Minibinder mutants against a TonB C-terminal domain-containing protein

An arginine projecting from an exposed strand marked the binding site on the target, a TonB C-terminal domain-containing protein from Bacteroidota. Beside that strand lay a largely hydrophobic helical surface and a long loop. All structures and changes in binding described here came from computation, not experiment.

Target sequence: MKKILFIALLLASVACKAQEGTLAFPFQGGSPIMARFFKDSLQVGSDIKSRMATGTAVFKFTADVSGNITRIVIYYADDYILTMPIIEALKKSTKKWIIPDKEKFHDFIIPFSIGYNYPASGEAEVQKAAYAFYNSRKPIIARDQIPLNSATLLPTVVIKYDL

Starting binder, 89 residues: ETEYRFYYTLPNGDELELVIYVSRDDDGKFSAEVEAVKPLSLDLNVDYSDIFKIFEKAHDIADEIAKVTSEEEVEELIEELEEFIKKLQ

Backbone model:
Amino acid sequence: MKKILFIALLLASVACKAQEGTLAFPFQGGSPIMARFFKDSLQVGSDIKSRMATGTAVFKFTADVSGNITRIVIYYADDYILTMPIIEALKKSTKKWIIPDKEKFHDFIIPFSIGYNYPASGEAEVQKAAYAFYNSRKPIIARDQIPLNSATLLPTVVIKYDL
Amino acid sequence: ETEYRFYYTLPNGDELELVIYVSRDDDGKFSAEVEAVKPLSLDLNVDYSDIFKIFEKAHDIADEIAKVTSEEEVEELIEELEEFIKKLQ
């Protein structure tokens, strides 16, 4: 009986440490909740839809101990127009971030991919419009790059809108 | 290839340094590219709309540079961007 109790205590301690490792994701509620949050909060407007705009944008933001965001950095965007709804969605995410213990601030890198659901018909018109958008892009490109020290890279947020 | 540099400072001290690279190909056709020197850093509590207005105008100017046939026309378009930025300050 004493040997069984000792083994049970050892197993409980191992399980406790394993549970601590599963709480590392820095958005309240975890990665699926973050993905849902941005799907619901990122509003693609008529300016993006009318151009059939698509592309990637890469942001850094700094969160404090309360999860507040006051500063963002735009590293790249395929077109500056894509950044507008992303900035608004990032503002809405304030107070939802969790930073490491003993830090006053923490940097996060978050890529966004914005595209449209491909229609079942009219493929030639869609391909033509996609080529037109690509040729008329107004990208945000930075010449000088900043090393990504101590930043947490988040999963890419994928947003698809209907044409 | 010629570089044209533009500077803008928001009231809170945030800065934009923008470069337009203008080149001419073997056929004499102009092209222009717009880059920020550093990644754009924005304070979400300050009105940063002028940064995006400048970026949009800079790309419009770069598009017009690709349509002109003389360096004098390029310089006129560059001056248009300089005046646009000056009006925002």

In the starting model, binder residues 40 to 44 paired with target residues 70 to 74 through backbone hydrogen bonds. Binder Ala36 and Val37 followed the target loop, and the binder's first helix ran across target Ile87, Tyr80 and Lys138. Each mutant was built on the best design so far, called the working design, and compared with it.

Mutant 1 changed Leu44 to Phe, Phe52 to Ser and Phe55 to Asn. Leu44 had packed around target Thr70, Phe52 on target Ile74, Met84 and Ile87, and Phe55 on target Ile140. The set was predicted to be strongly deleterious. Phe44 lacked the backbone bond to Thr70, and the two polar replacements gave up those hydrophobic contacts, which probably left the site poorly covered.

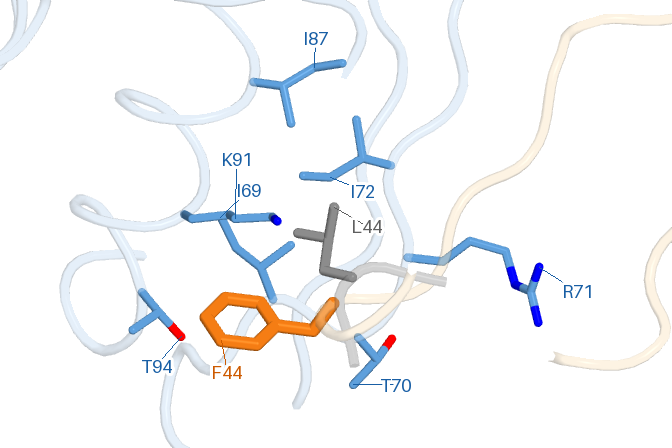
Leu44 to Phe near target Ile69, Lys91 and Thr94, with the old side chain gray, the new one orange and target residues blue. The close-ups each come from a single predicted structure, whose polar contacts are dashed; only those that persist from model to model count as bonds in the text.

Mutant 2 combined Leu40 to Ile, Leu44 to Val and His59 to Phe. On the target, Leu40 had touched Ile140, Leu44 the strand and Lys91, and His59 Lys138 and Pro139. By the model, this mutant was more likely to bind, and it became the working design. Ile40 packed on target Ile74, Val44 added target Arg71, and Phe59 reached target Tyr80. Beta-branched residues favor extended backbones and may have steadied the pairing, though the added aromatic packing could also explain the gain.

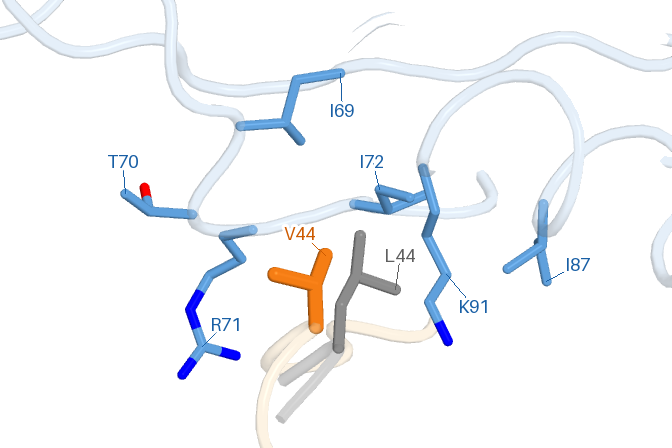
Leu44 to Val beside target Ile69, Thr70, Arg71, Ile72 and Lys91.

Mutant 3 carried Tyr21 to Glu, Ala36 to Phe and Pro39 to Phe. Tyr21 had grazed target Arg143, Ala36 had made backbone bonds to target Ile141 and Arg143, and Pro39 had rested on target Tyr75, Ala142 and Ile146. The mutations were predicted to be neutral and were not kept. Phe36 added target Ile140 and Phe39 target Val73, gains perhaps offset by reduced packing at binder Val44.

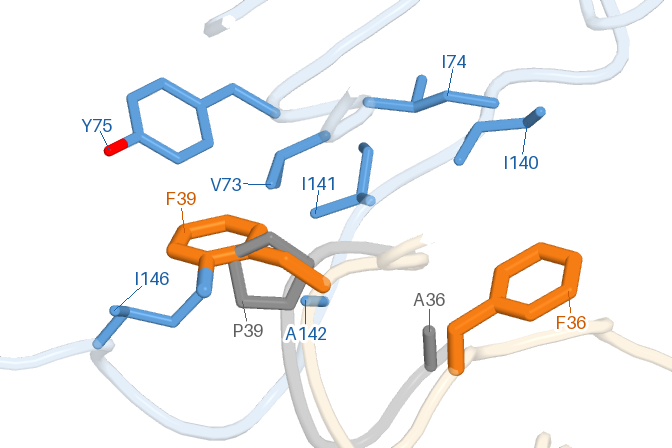
Pro39 to Phe and Ala36 to Phe with target Val73, Tyr75, Ile140 and Ile146.

In mutant 4, the mutations were Phe55 to Tyr, Glu56 to Ser and Phe59 to Ala. Phe55 had covered target Ile140, Glu56 had brushed target Tyr80, and Phe59 had lain on target Tyr80, Lys138 and Pro139. The model rated it less likely to bind. Tyr55 bonded to the Pro139 backbone, but Ala59 reached only Lys138, and backbone bonds to target Arg143 and Asp144 disappeared. The hold on the loop probably loosened.

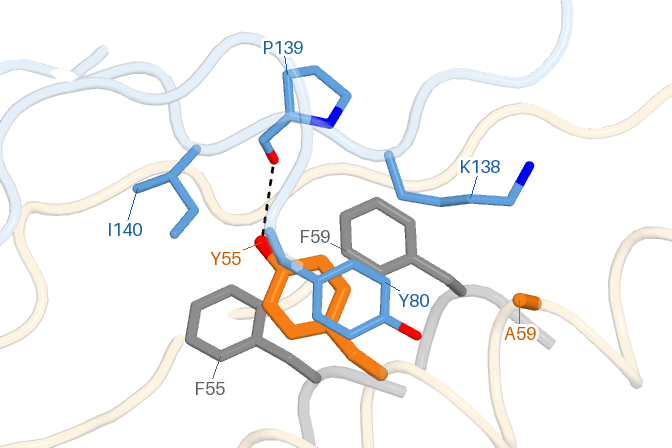
Phe55 to Tyr and Phe59 to Ala with target Tyr80, Lys138, Pro139 and Ile140.

Mutant 5 changed Val37 to Glu, Ile40 to Tyr and Asp43 to Trp. Val37 had contacted target Arg143 and Asp144, Ile40 had paired with target Ile74, and Asp43 had only skimmed target Thr70 and Arg71. The predicted effect was strongly deleterious. The binder could not be placed reliably, so no contacts were available to explain the result.

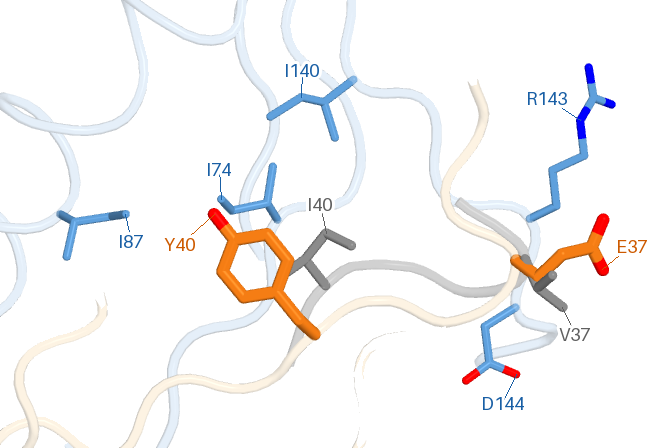
Ile40 to Tyr and Val37 to Glu with target Ile74, Ile140, Arg143 and Asp144.

Mutant 6 introduced Tyr21 to Trp, Val37 to Arg and Pro39 to Ile. Tyr21 had sat near target Arg143, Val37 directly against it, and Pro39 on target Tyr75, Ala142 and Ile146. Binding was much less likely, by the model. Arg37 lost the backbone bond to target Asp144 and put a positive charge beside Arg143, while Ile39 traded Ala142 for target Val73. Charge repulsion may have compounded the lost bond.

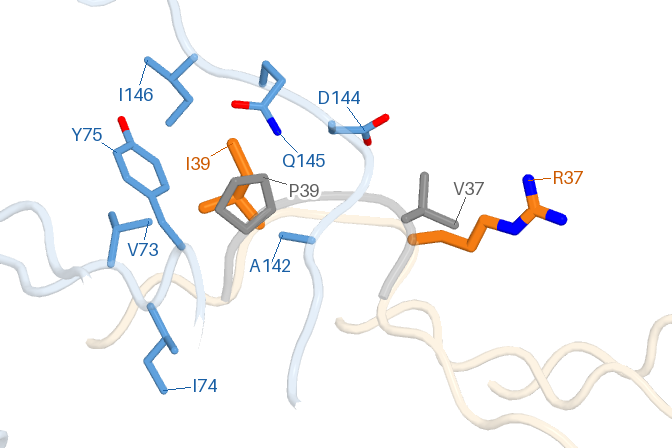
Pro39 to Ile and Val37 to Arg near target Val73, Tyr75, Asp144 and Ile146.

Mutant 7 combined Val37 to Leu, Ser41 to Ala and Glu56 to Leu. Val37 had packed on target Arg143, Ser41 had hydrogen-bonded to target Arg71, and Glu56 had lain at the edge of target Tyr80. These mutations were predicted to be highly deleterious. Leu56 packed on Tyr80, but Leu37 kept only its backbone bond and Ala41 had no hydroxyl to offer Arg71. Either loss may have outweighed the new packing.

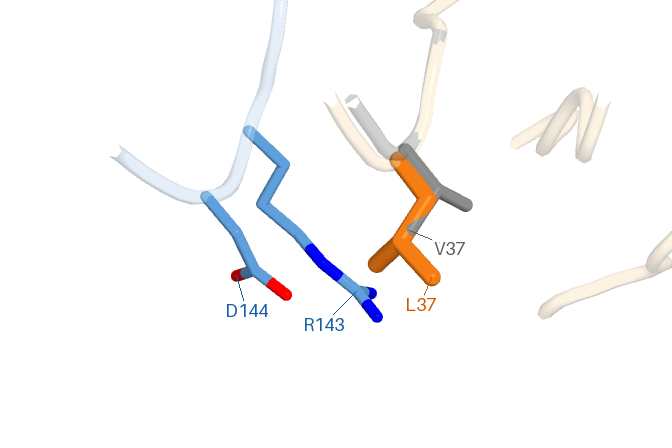
Val37 to Leu beside target Arg143 and Asp144.

Mutant 8 carried Ala36 to Tyr, Ile40 to Phe and Phe52 to Lys. Ala36 had paired with the target loop and Ile40 with target Ile74, while Phe52 had covered target Ile74, Met84 and Ile87. The prediction was deleterious. Tyr36 packed along the loop and Lys52 formed a salt bridge with target Asp47, but Phe40 lost the backbone bond to Ile74. The new contacts apparently could not replace strand pairing and hydrophobic cover.

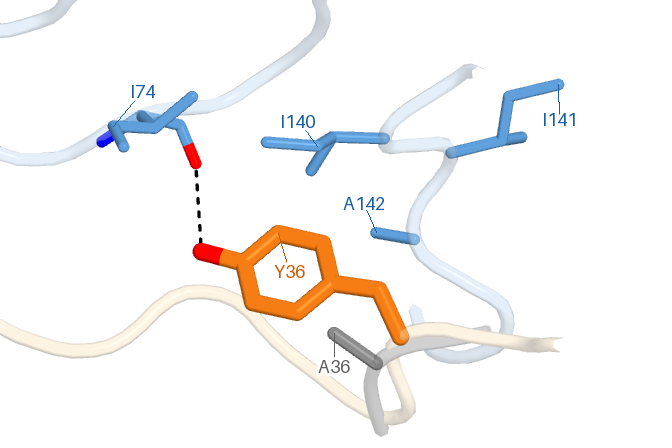
Ala36 to Tyr among target Ile74, Ile140, Ile141 and Ala142.

Mutant 9 changed Val37 to Thr, Glu56 to Thr and Phe59 to Met. On the target, Val37 had engaged Arg143 and Asp144, Glu56 had grazed Tyr80, and Phe59 had spanned Tyr80, Lys138 and Pro139. The model judged it far less likely to bind. Thr56 bonded to Tyr80, but Thr37 lost the Asp144 backbone bond and Met59 retained only Lys138, suggesting a poorer fit along the loop.

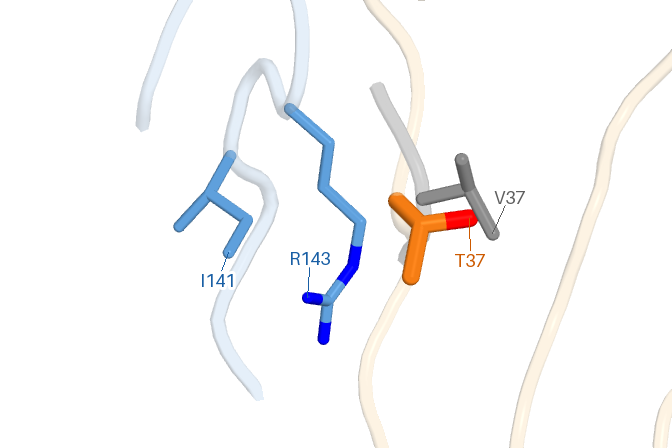
Val37 to Thr near target Ile141 and Arg143, with the old binder laid onto the new pose.

Mutant 10 comprised Asp43 to Pro, Tyr48 to Met and Lys86 to Glu. Asp43 had hardly met the target strand, Tyr48 had packed on target Ile87 and bonded to target Lys91, and binder Lys86 had made no lasting contact. The combination was predicted to be deleterious. Met48 packed on target Met84 and Ile87 without the hydrogen bond, and binder Val44 and Phe52 lost packing on the strand, any of which may have contributed.

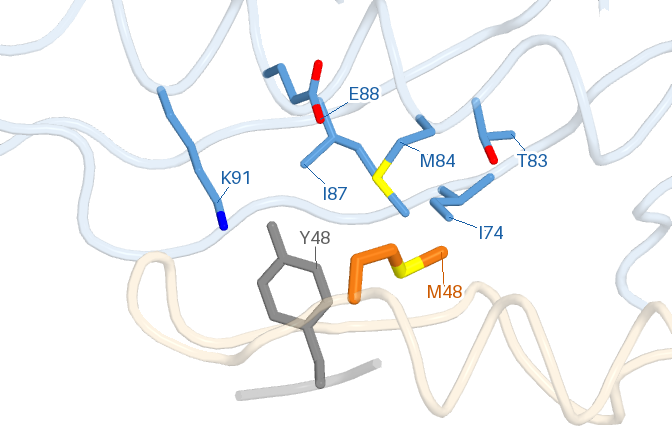
Tyr48 to Met with target Thr83, Met84, Ile87 and Lys91.

Mutant 11 introduced Ile40 to Trp, Leu42 to His and Phe52 to Ile. Ile40 and Leu42 had made backbone bonds to target Ile74 and Ile72, and Phe52 had packed on target Ile74, Met84 and Ile87. By the model, it was much less likely to bind. Both bonds vanished, and Ile52 rested on target Tyr80 and Met84. A bulky ring and a polar side chain plausibly pushed the strands apart.

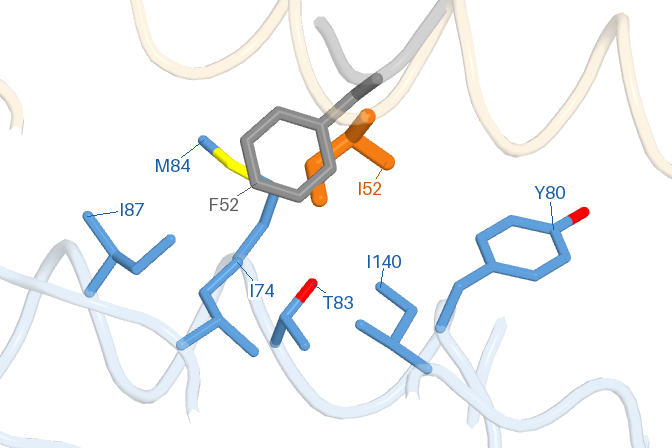
Phe52 to Ile near target Ile74, Tyr80, Met84 and Ile87.

Mutant 12 carried Leu10 to Met, Leu42 to Phe and Phe52 to Tyr. Leu10 had lacked a stable contact, Leu42 had offered only its backbone bond to target Ile72, and Phe52 had covered target Ile74, Met84 and Ile87. The set was predicted to be beneficial and was carried forward as the working design. Phe42 kept the bond and packed on Ile72, Ile74 and Ile87, while Tyr52 lay on target Tyr80, Ile81 and Met84. Together the rings may have covered more hydrophobic surface, although no mutation was tested alone.

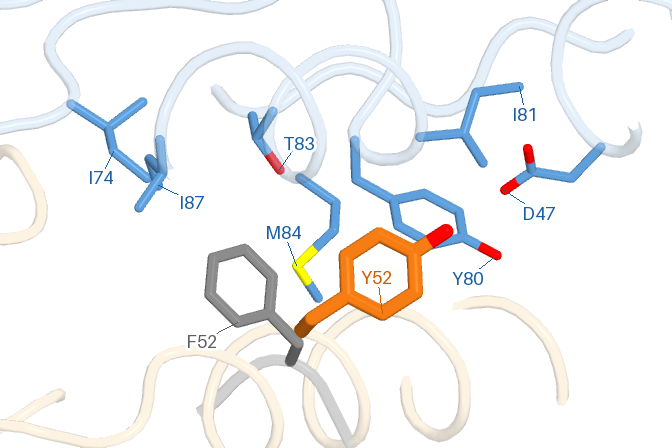
Phe52 to Tyr near target Ile74, Tyr80, Ile81 and Met84.

Mutant 13 changed Pro39 to Met, Ile40 to Phe and Phe42 to His. On the target, Pro39 had touched Tyr75, Ala142 and Ile146, Ile40 had packed on Ile74, and Phe42 on Ile72, Ile74 and Ile87. A strongly deleterious effect was predicted. Phe40 and His42 kept their backbone bonds, but His42 left Ile74, Met39 left Ile146, and backbone bonds to target Ile141 and Asp144 were lost. The altered segment probably fitted the strand at the loop's expense.

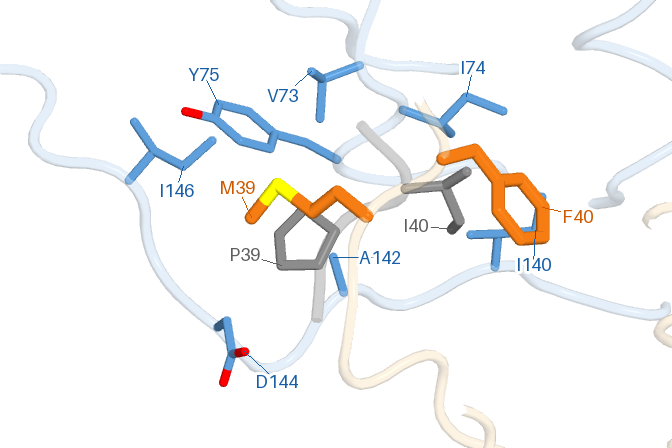
Pro39 to Met and Ile40 to Phe with target Val73, Ile74, Tyr75 and Ile140.

Mutant 14 combined Phe42 to Leu, Val44 to Gly and Tyr52 to Phe. Phe42 had lain on the target isoleucines, Val44 on target Ile69, Thr70 and Lys91, and Tyr52 on target Tyr80, Ile81 and Met84. The model found it about as likely to bind, and the working design stayed unchanged. Leu42 and Gly44 lost packing but kept their strand bonds, and Phe52 matched the tyrosine's contacts. Backbone pairing may therefore have mattered more here than side-chain bulk, which cautioned against crediting the earlier gain to Phe42 alone.

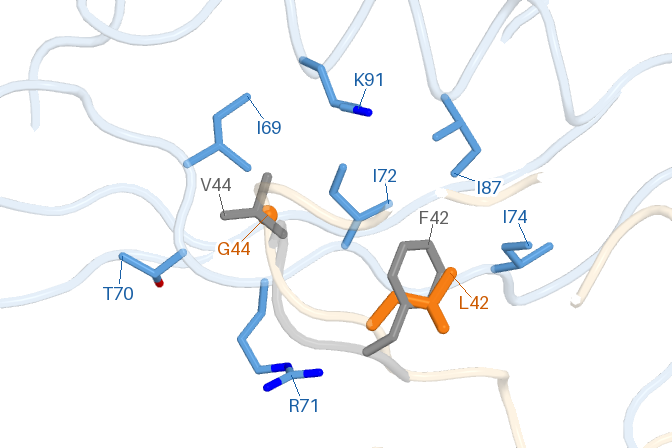
Val44 to Gly and Phe42 to Leu beside target Ile69, Thr70, Ile72 and Ile87.

In mutant 15, the mutations were Asn12 to Gln, Phe42 to Gln and Val44 to Tyr. Asn12 had brushed target Arg71, while Phe42 and Val44 had paired with target Ile72 and Thr70. They were predicted to be highly deleterious. The binder shifted, both pairings were lost, and Tyr44 settled on target Thr94. A polar residue facing the isoleucines and a large ring at the strand's end probably disfavored the original alignment.

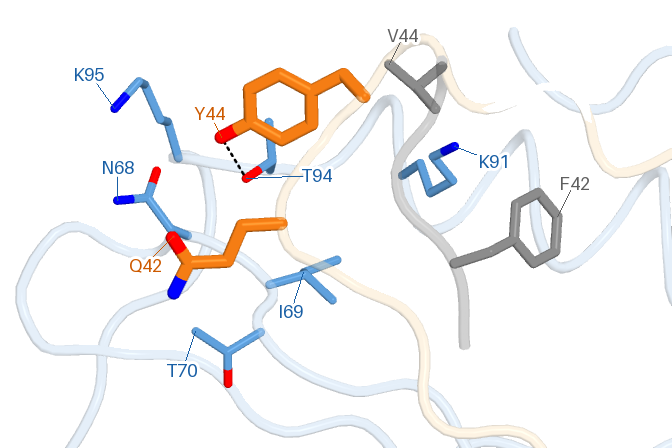
Val44 to Tyr and Phe42 to Gln near target Ile69, Thr70 and Thr94, with the old binder laid onto the new pose.

Mutant 16 introduced Tyr21 to Pro, Phe55 to Tyr and Phe59 to Arg. Tyr21 had skimmed target Arg143, and both phenylalanines had bridged target Tyr80 and the loop. Binding became less likely, by the model. Tyr55 and Arg59 each bonded to the backbone of target Pro139, but Arg59 lost Tyr80, and binder Tyr48 lost contacts with target Ile74 and Thr83. The polar bonds may have been a poor trade, and proline may also have strained the binder's own strand.

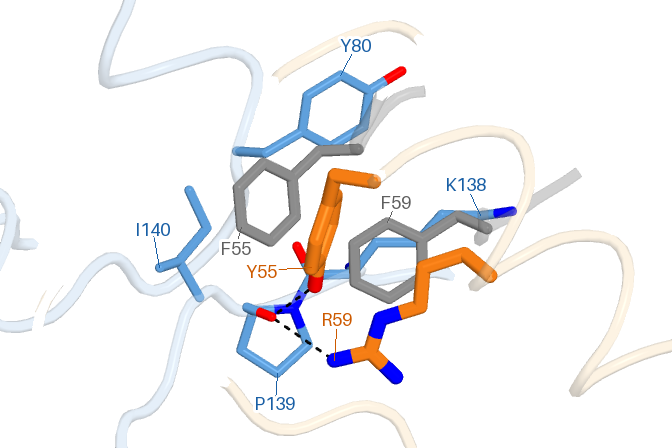
Phe55 to Tyr and Phe59 to Arg with target Tyr80, Lys138, Pro139 and Ile140.

The best design overall was mutant 12, which by the model was more likely to bind than the start and had a confidently predicted interface. It carried Leu10 to Met, Leu40 to Ile, Leu42 to Phe, Leu44 to Val, Phe52 to Tyr and His59 to Phe.

Final sequence: ETEYRFYYTMPNGDELELVIYVSRDDDGKFSAEVEAVKPISFDVNVDYSDIYKIFEKAFDIADEIAKVTSEEEVEELIEELEEFIKKLQ

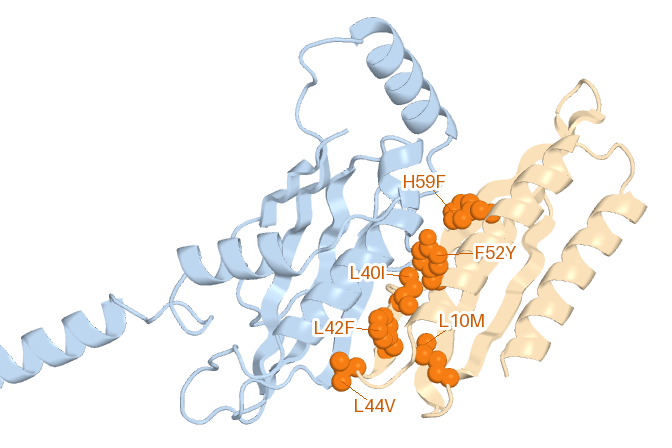
The final complex, with the target pale blue, the binder pale orange and side chains that differ from the start as orange spheres.

Because mutations came in groups, the preferences at single positions remained inferences. Above all, the predictions favored intact backbone pairing, from binder positions 40, 42 and 44 to target Ile74, Ile72 and Thr70, and from binder 36 and 37 to target Ile141, Arg143 and Asp144. Along that binder segment they favored Val at 37, Ile at 40, Ser at 41 to meet target Arg71, hydrophobic Phe or Leu at 42, and a small residue at 44. On the binder helix they favored aromatic cover of the surface around target Tyr80, Met84, Ile87 and Ile140, with Tyr at 48, Tyr or Phe at 52, and Phe at 55 and 59. They disfavored mutants that replaced Val37, put aromatic rings at 40 or 44, placed polar residues at 42, or exchanged the helix's rings for small, flexible or charged side chains, even when new hydrogen bonds or salt bridges appeared.